Researcher: The target is a DinB superfamily protein from Mycobacteriales, possibly just one domain of it, and the binder is a 67-residue minibinder.

Target: MAASEGQIAAFLQVATETLDTIEGVLDDCDDTTVNAVPGAPGVNSVFALVTHIGGALGYWGGSLLAGEDIPRDRSAEFHATGTVEQARALVSQLRTDLARWVPVAAIGIRNPDAKGTTRRDSAAATPEWVLTHMLRELTQHTGHLEVCRDLVARRAD

Starting binder: SDDDDDDDDAFDFNYEDYTADELETILDAAIAVGVYELAISLLKKMLDSSDSEEYRKLARKILKKLQ

Co-folded model of the target and the binder:
């Protein structure tokens, strides 16, 4: 089972637009606000969310889909801190990585037994489902980034 | 020496883990969707580094298509 060129193209278009949105959020941050936790239940800092996006897509796109051995420490992602420059580098790396990983879906799932998720259905996933789930992770957490940036800005006022 | 030129080496999978047919399918898909820079970087590595004539022939074939 393999993804079509159309599915791959659609994923990359929307992912690129979403990564551009993340860079826009980072333009509104500095090295303090990028790590600020807004205090709402379940809301992480911008830096932690970028790190988590990289970890999640590294598992689904890198390890499972493309068969690369991408190390992941999921719990550490939620405690990650750094500079705005480091966050931009993570986004730039993810952009390059997705362009490398996602075309592999044209031949199917390379490593259905990849470890690094708490989801039980990863072993039965289709390439189409994997691409859709990666986009869900990316866009959902980008929405969290936007909310976090806005909440942090309100506290600074 | 095996020093990099300026290639983006964030690409982590070994192209030798794929058959030539699989790699052709991947590279054709990448090119069709506009992922040219990384595809060209990979093709140059296959030409320079591969011990397999099959991979080198594939790389030359695809590079000719891009010209």
């Amino acid at each position: 089972m393999a993804a079509s060129e159309g599915q791959i193209a659609a994923f990359l278009q929307v992912a690129t637009e979403t990564l551009d949105t993340i860079e826009g959020v980072l333009d509104d941050c500095d090295d303090t606000t990028v790590n600020a936790v807004p205090g709402a239940p379940g809301v992480n800092s911008v830096f932690a969310l970028v790190t988590h996006i990289g970890g999640a897509l590294g598992y689904w796109g890198g390890s499972l889909l493309a068969g690369e051995d991408i190390p992941r420490d999921r719990s550490a992602e939620f405690h990650a801190t750094g500079t705005v420059e480091q966050a931009r580098a993570l986004v730039s790396q993810l952009r390059t990585d997705l362009a490398r990983w996602v075309p592999v879906a044209a031949i199917g799932i390379r490593n259905p037994d990849a470890k690094g998720t708490t989801r039980r259905d990863s072993a039965a996933a289709t390439p189409e489902w994997v691409l859709t789930h990666m986009l869900r992770e990316l866009t959902q957490h980008t929405g969290h980034l936007e909310v976090c940036r806005d909440l942090v800005a309100r506290r600074a006022d | 020496s095996d020093d990099d030129d300026d290639d983006d080496d964030a690409f982590d999978f070994n192209y030798e883990d794929y058959t030539a047919d699989e790699l052709e399918t991947i590279l054709d898909a990448a090119i069709a969707v506009g992922v040219y820079e990384l595809a060209i970087s990979l093709l140059k590595k296959m030409l320079d580094s591969s011990d397999s004539e099959e991979y080198r022939k594939l790389a030359r074939k695809i590079l000719k298509k891009l010209q």

What is the site like?

Modeller: It is a largely helical surface bordered by loops. Every structure here is a model, and each stated effect on binding comes from calculation rather than experiment. The starting binder has no reliable placement on the target.

Researcher: What does Y18Q do, in a binder loop?

Modeller: The predicted effect is negative. An aromatic ring gives way to a polar amide, but neither design docks convincingly, so contacts cannot explain the result.

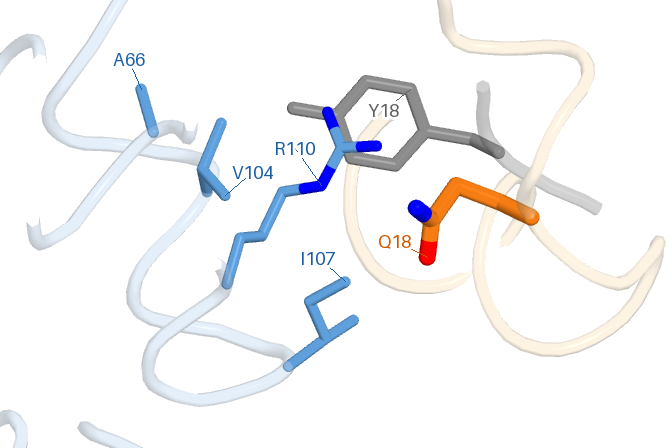
Y18Q near target Ala66, Val104, Ile107 and Arg110, with the old side chain gray, the new one orange and target residues blue. Only one of the repeated predictions is pictured each time, with dashes for its possible hydrogen bonds; the text counts only contacts that most of the models share.

Researcher: And V33M, in the binder's second helix?

Modeller: It ranks worse. Methionine is longer and more flexible than valine, but the pose remains too uncertain to say why that matters.

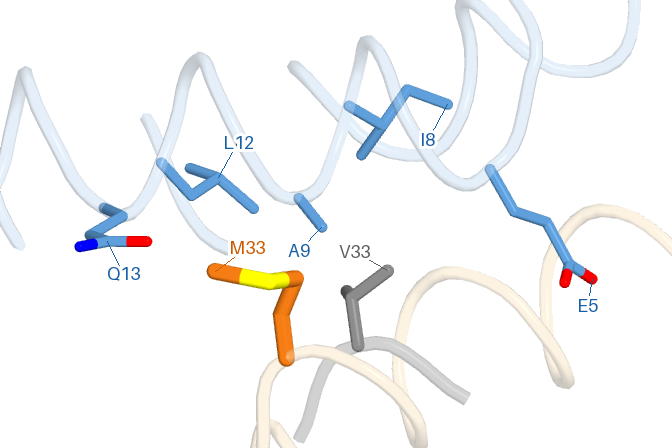
V33M with target Glu5, Ile8, Ala9, Leu12 and Gln13.

Researcher: What about A32E, next door?

Modeller: The ranking is essentially unchanged. The added negative charge leaves the binder without a settled pose, and the starting design stays the parent.

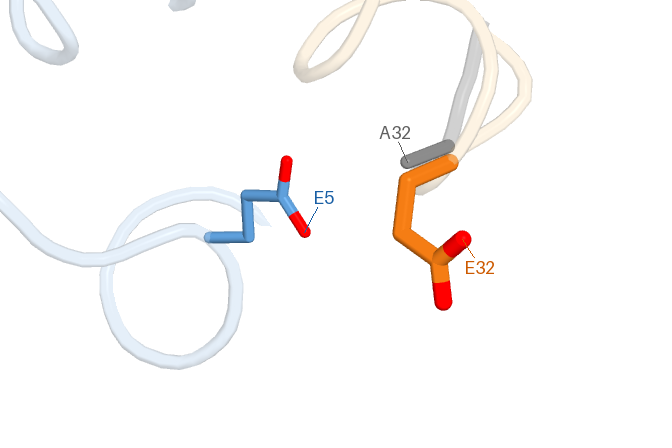
A32E beside target Glu5.

Researcher: How does A10K fare, in the first helix?

Modeller: It brings a predicted gain and becomes the parent. A pose emerges in which Lys10 grazes target Thr96. That contact seems too slight to explain much, though a positive charge might also temper this very acidic stretch of the binder.

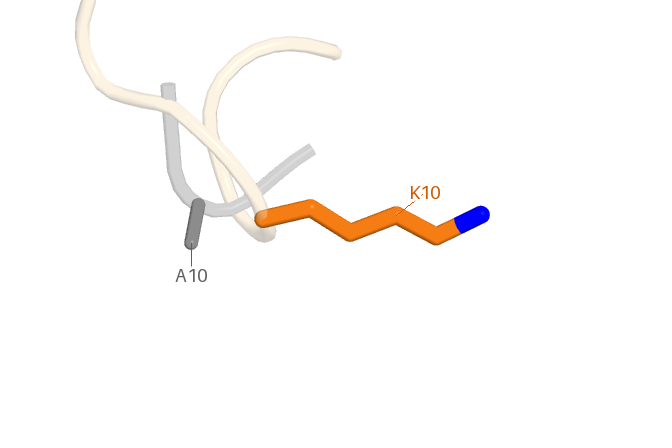
A10K, with the old binder laid onto the new pose.

Researcher: What happens with V33D?

Modeller: The predicted loss is large. In the parent, Val33 rests against target Glu5, Ile8 and Ala9; with aspartate, the pose becomes unreliable. A carboxylate probably suits neither the nonpolar surface nor the nearby acid.

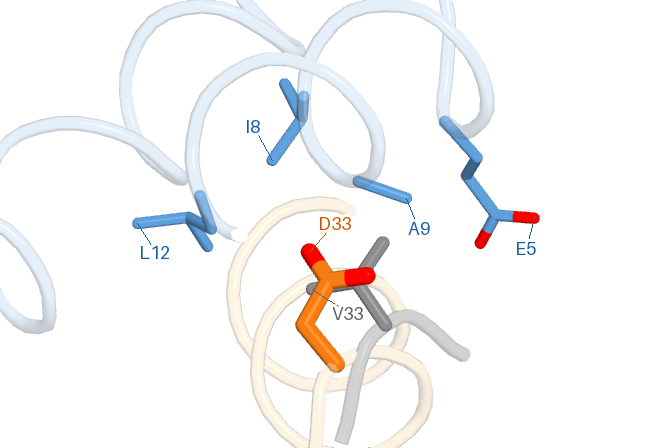
V33D with target Glu5, Ile8, Ala9 and Leu12.

Researcher: And D7L, in the first helix?

Modeller: The calculation favors it, so it is carried forward. Neither side chain keeps a contact with the target, leaving the gain unexplained, although leucine does generally suit helices better than aspartate.

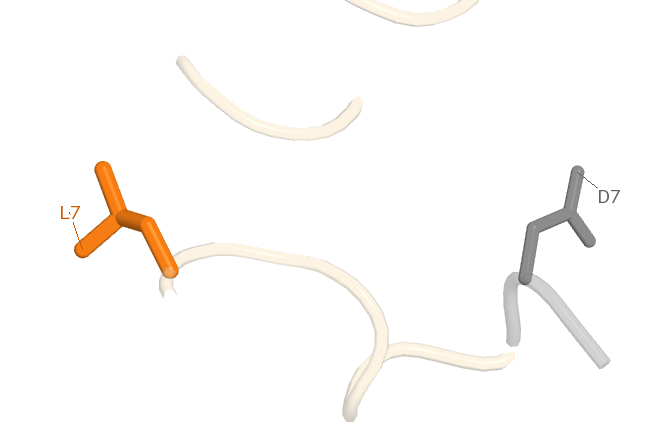
D7L, with the old binder laid onto the new pose.

Researcher: What does D9E do in that helix?

Modeller: It is predicted to bind more weakly. Neither acid engages the target, but binder Phe11 loses its contact with target Thr96, so the extra methylene may act indirectly.

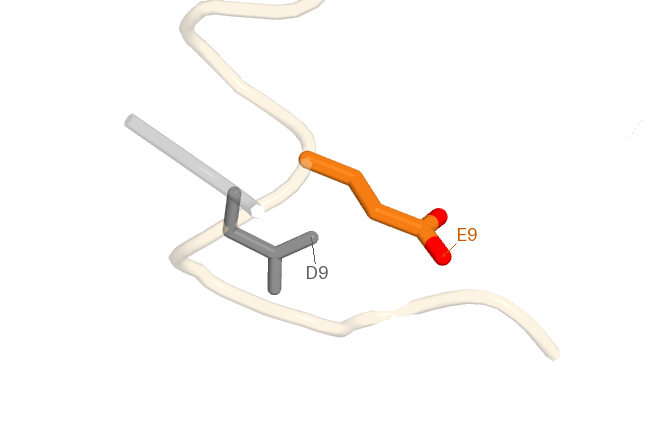
D9E, with no target residue close enough to draw.

Researcher: How about A32R, in the second helix?

Modeller: This variant ranks worse. Ala32 lies against target Glu5, and arginine keeps that contact while adding a salt bridge. The contacts do not explain the loss, but they show that a new charge pair need not pay off.

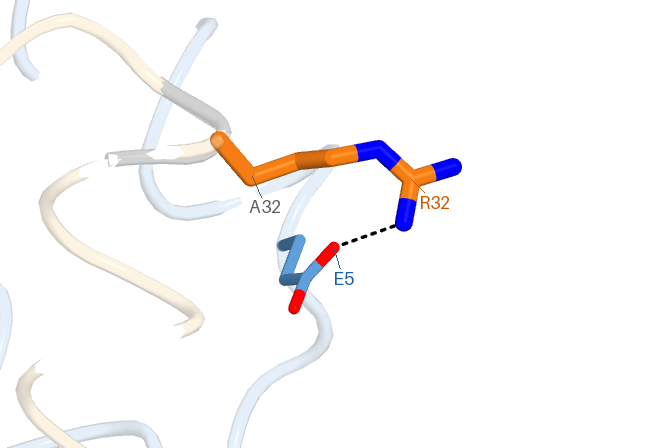
A32R beside target Glu5.

Researcher: What about K10E with D28N, in the first and second helices?

Modeller: The pair is strongly disfavored. Lys10 sits against target Thr96 in the parent, whereas glutamate makes no lasting contact. Asn28 only brushes target Glu5, as aspartate does, and binder Val33 loses touch with Glu5. The charge reversal is a plausible cause, but neither substitution appears alone.

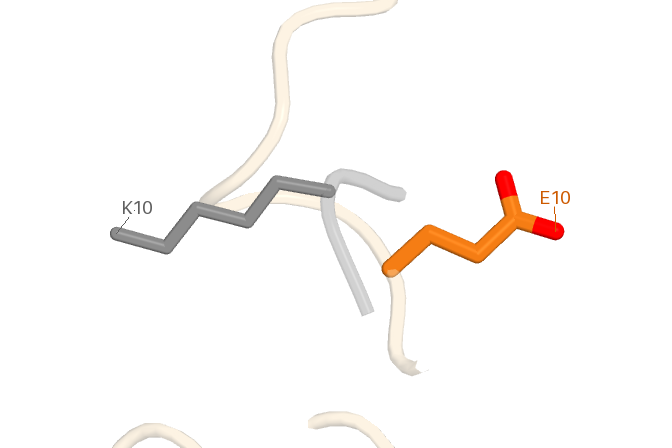
K10E, with the old binder laid onto the new pose.

Researcher: And K10R with T25I, in those same helices?

Modeller: Together they give a predicted loss. Arg10 keeps the positive charge but only skims target Thr96 and Arg100. Ile25 meets target Ala106 and Ile107 just as threonine does. The looser contact at position 10 may matter, though the effects cannot be separated.

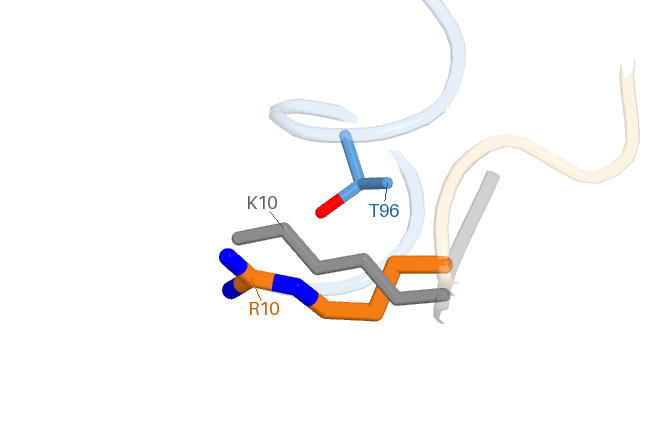
K10R near target Thr96.

Researcher: What comes of V35L, in the loop after the second helix, with S41A in the third?

Modeller: The variant ranks about level with the parent, which stays. Val35 touches target Ala99, and the longer leucine also reaches Leu12 and Pro103. Position 41 has no persistent target contact either way, while binder Val33 slips off target Glu5.

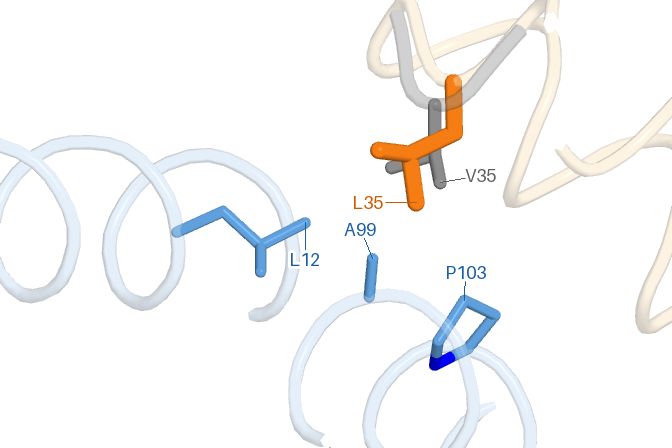
V35L with target Leu12, Ala99 and Pro103.

Researcher: And V35L alone?

Modeller: It is predicted to bind much more tightly and becomes the parent. Leu35 again spans target Leu12, Ala99 and Pro103. Binder Phe11 now also meets target Ala99, and binder Val33 meets target Leu12. Leucine seems to fill out a hydrophobic patch and seat its neighbors better. By comparison, S41A apparently cancels that benefit in the paired variant.

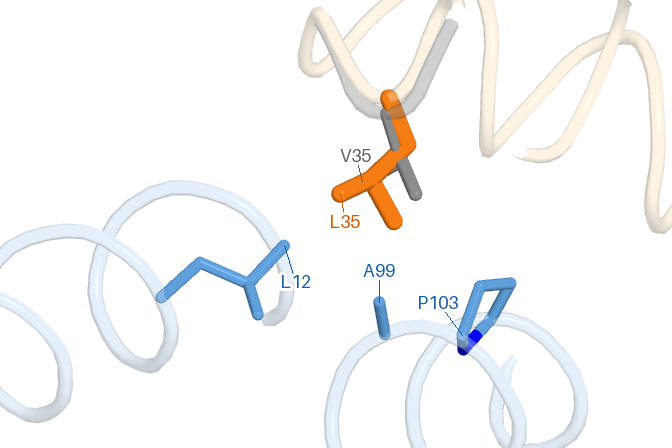
V35L on its own, with target Leu12, Ala99 and Pro103.

Researcher: What does Y55A do, in the fourth helix?

Modeller: The predicted effect is strongly negative. Neither residue holds a target contact, yet binder Ile26 and Ala30 both lose target Pro103. The tyrosine may support the fold that presents the second helix.

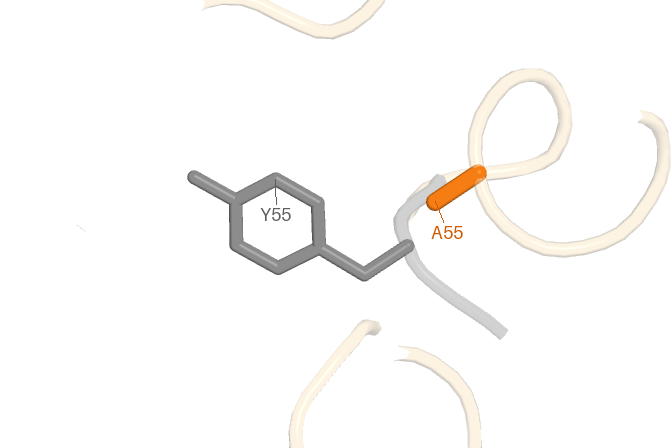
Y55A, with no target residue close enough to draw.

Researcher: How do T25W and A30L fare together in the second helix?

Modeller: They rank far worse. In the parent, Thr25 lies against target Ala106 and Ile107, and Ala30 against Pro103. With both enlarged, no dependable pose remains. Crowding is a likely reason, though either substitution could be responsible.

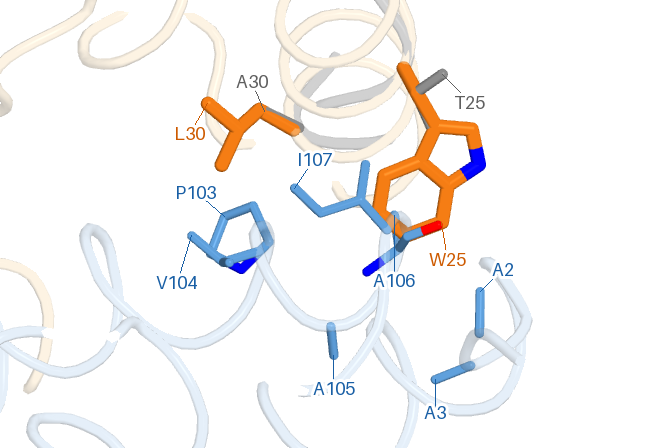
T25W and A30L laid onto the parent's pose, with target residues including Pro103, Ala106 and Ile107.

Researcher: What about D12E, in a loop, with I26M in the second helix?

Modeller: That is a large predicted loss. Binder Asp12 has a faint contact with target Arg100, which glutamate lacks. Ile26 covers target Pro103, Val104 and Ile107, but methionine misses Pro103. The pose shifts: binder Phe11 loses target Ala99 and its backbone hydrogen bond to Arg100, and binder Tyr18 leaves target Val104. Isoleucine's branched shape may fit better, but its role is not isolated.

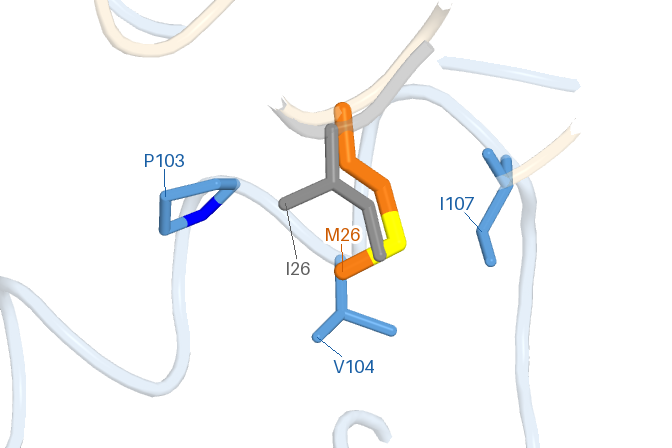
I26M with target Pro103, Val104 and Ile107.

Researcher: And D17R, in a loop, with A29V in the second helix?

Modeller: The predicted effect is positive, and both are kept. Arg17 retains aspartate's backbone hydrogen bond to target Arg110, and also reaches target Gly67, lying against it and hydrogen-bonding to its backbone. Ala29 only grazes target Glu5, Ile8 and Ala106, whereas valine nestles against Ile8 and Ala106. Longer reach and fuller packing could each help, so neither gets sole credit.

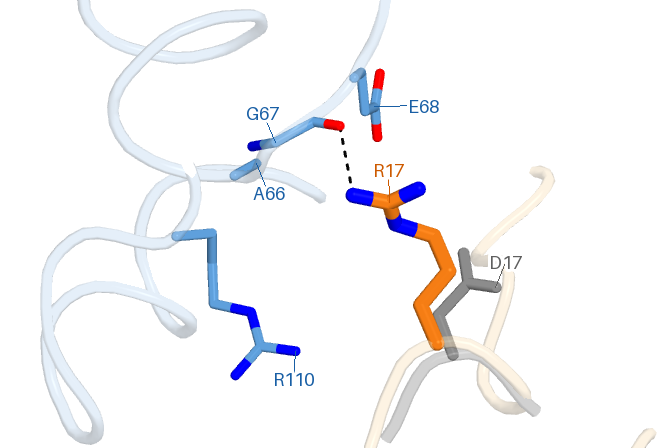
D17R with target Ala66, Gly67, Glu68 and Arg110.

Researcher: Which design is best overall?

Modeller: That last variant, carrying D7L, A10K, D17R, A29V and V35L. It ranks far better than the start and has a confidently predicted interface.

Final binder: SDDDDDLDDKFDFNYERYTADELETILDVAIAVGLYELAISLLKKMLDSSDSEEYRKLARKILKKLQ

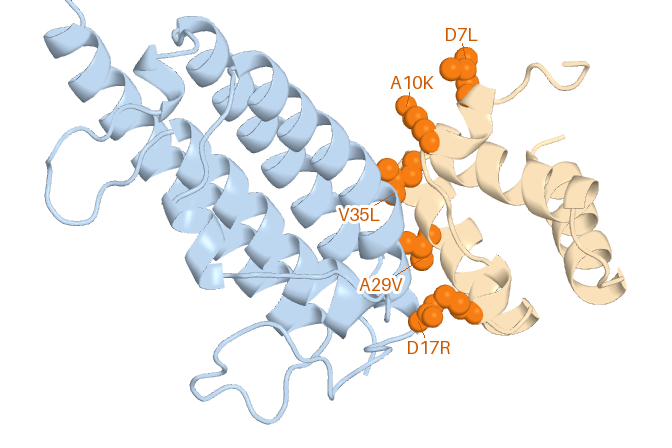
The whole final complex, with the target pale blue, the binder pale orange and side chains that differ from the start as orange spheres.

Researcher: So what does this target want from a binder?

Modeller: The predictions favor closely fitted, mostly nonpolar side chains along the binder's second helix and the loop after it. Val29, Val33 and Leu35 cover target Ile8, Ala9, Leu12, Ala99, Pro103 and Ala106, with leucine at 35 the clearest single gain. Ile26 lies over target Pro103, Val104 and Ile107, flanked by the small Thr25 and Ala30.

The preceding loop supplies aromatics: Phe11 against target Thr96 and Ala99, Phe13 against Arg100, and Tyr18 against Val104, Ile107 and Arg110. Polar links complete the interface, with binder Arg17 and Tyr18 hydrogen-bonding to the backbone of target Gly67 and Ala66, and binder Glu22 forming a salt bridge with target Arg110.

The calculation favors keeping Leu7, Lys10 and Tyr55, although none is a steady part of the final interface. It disfavors aspartate or methionine at 33, arginine at 32 despite the salt bridge, and bulky residues at 25 and 30 together.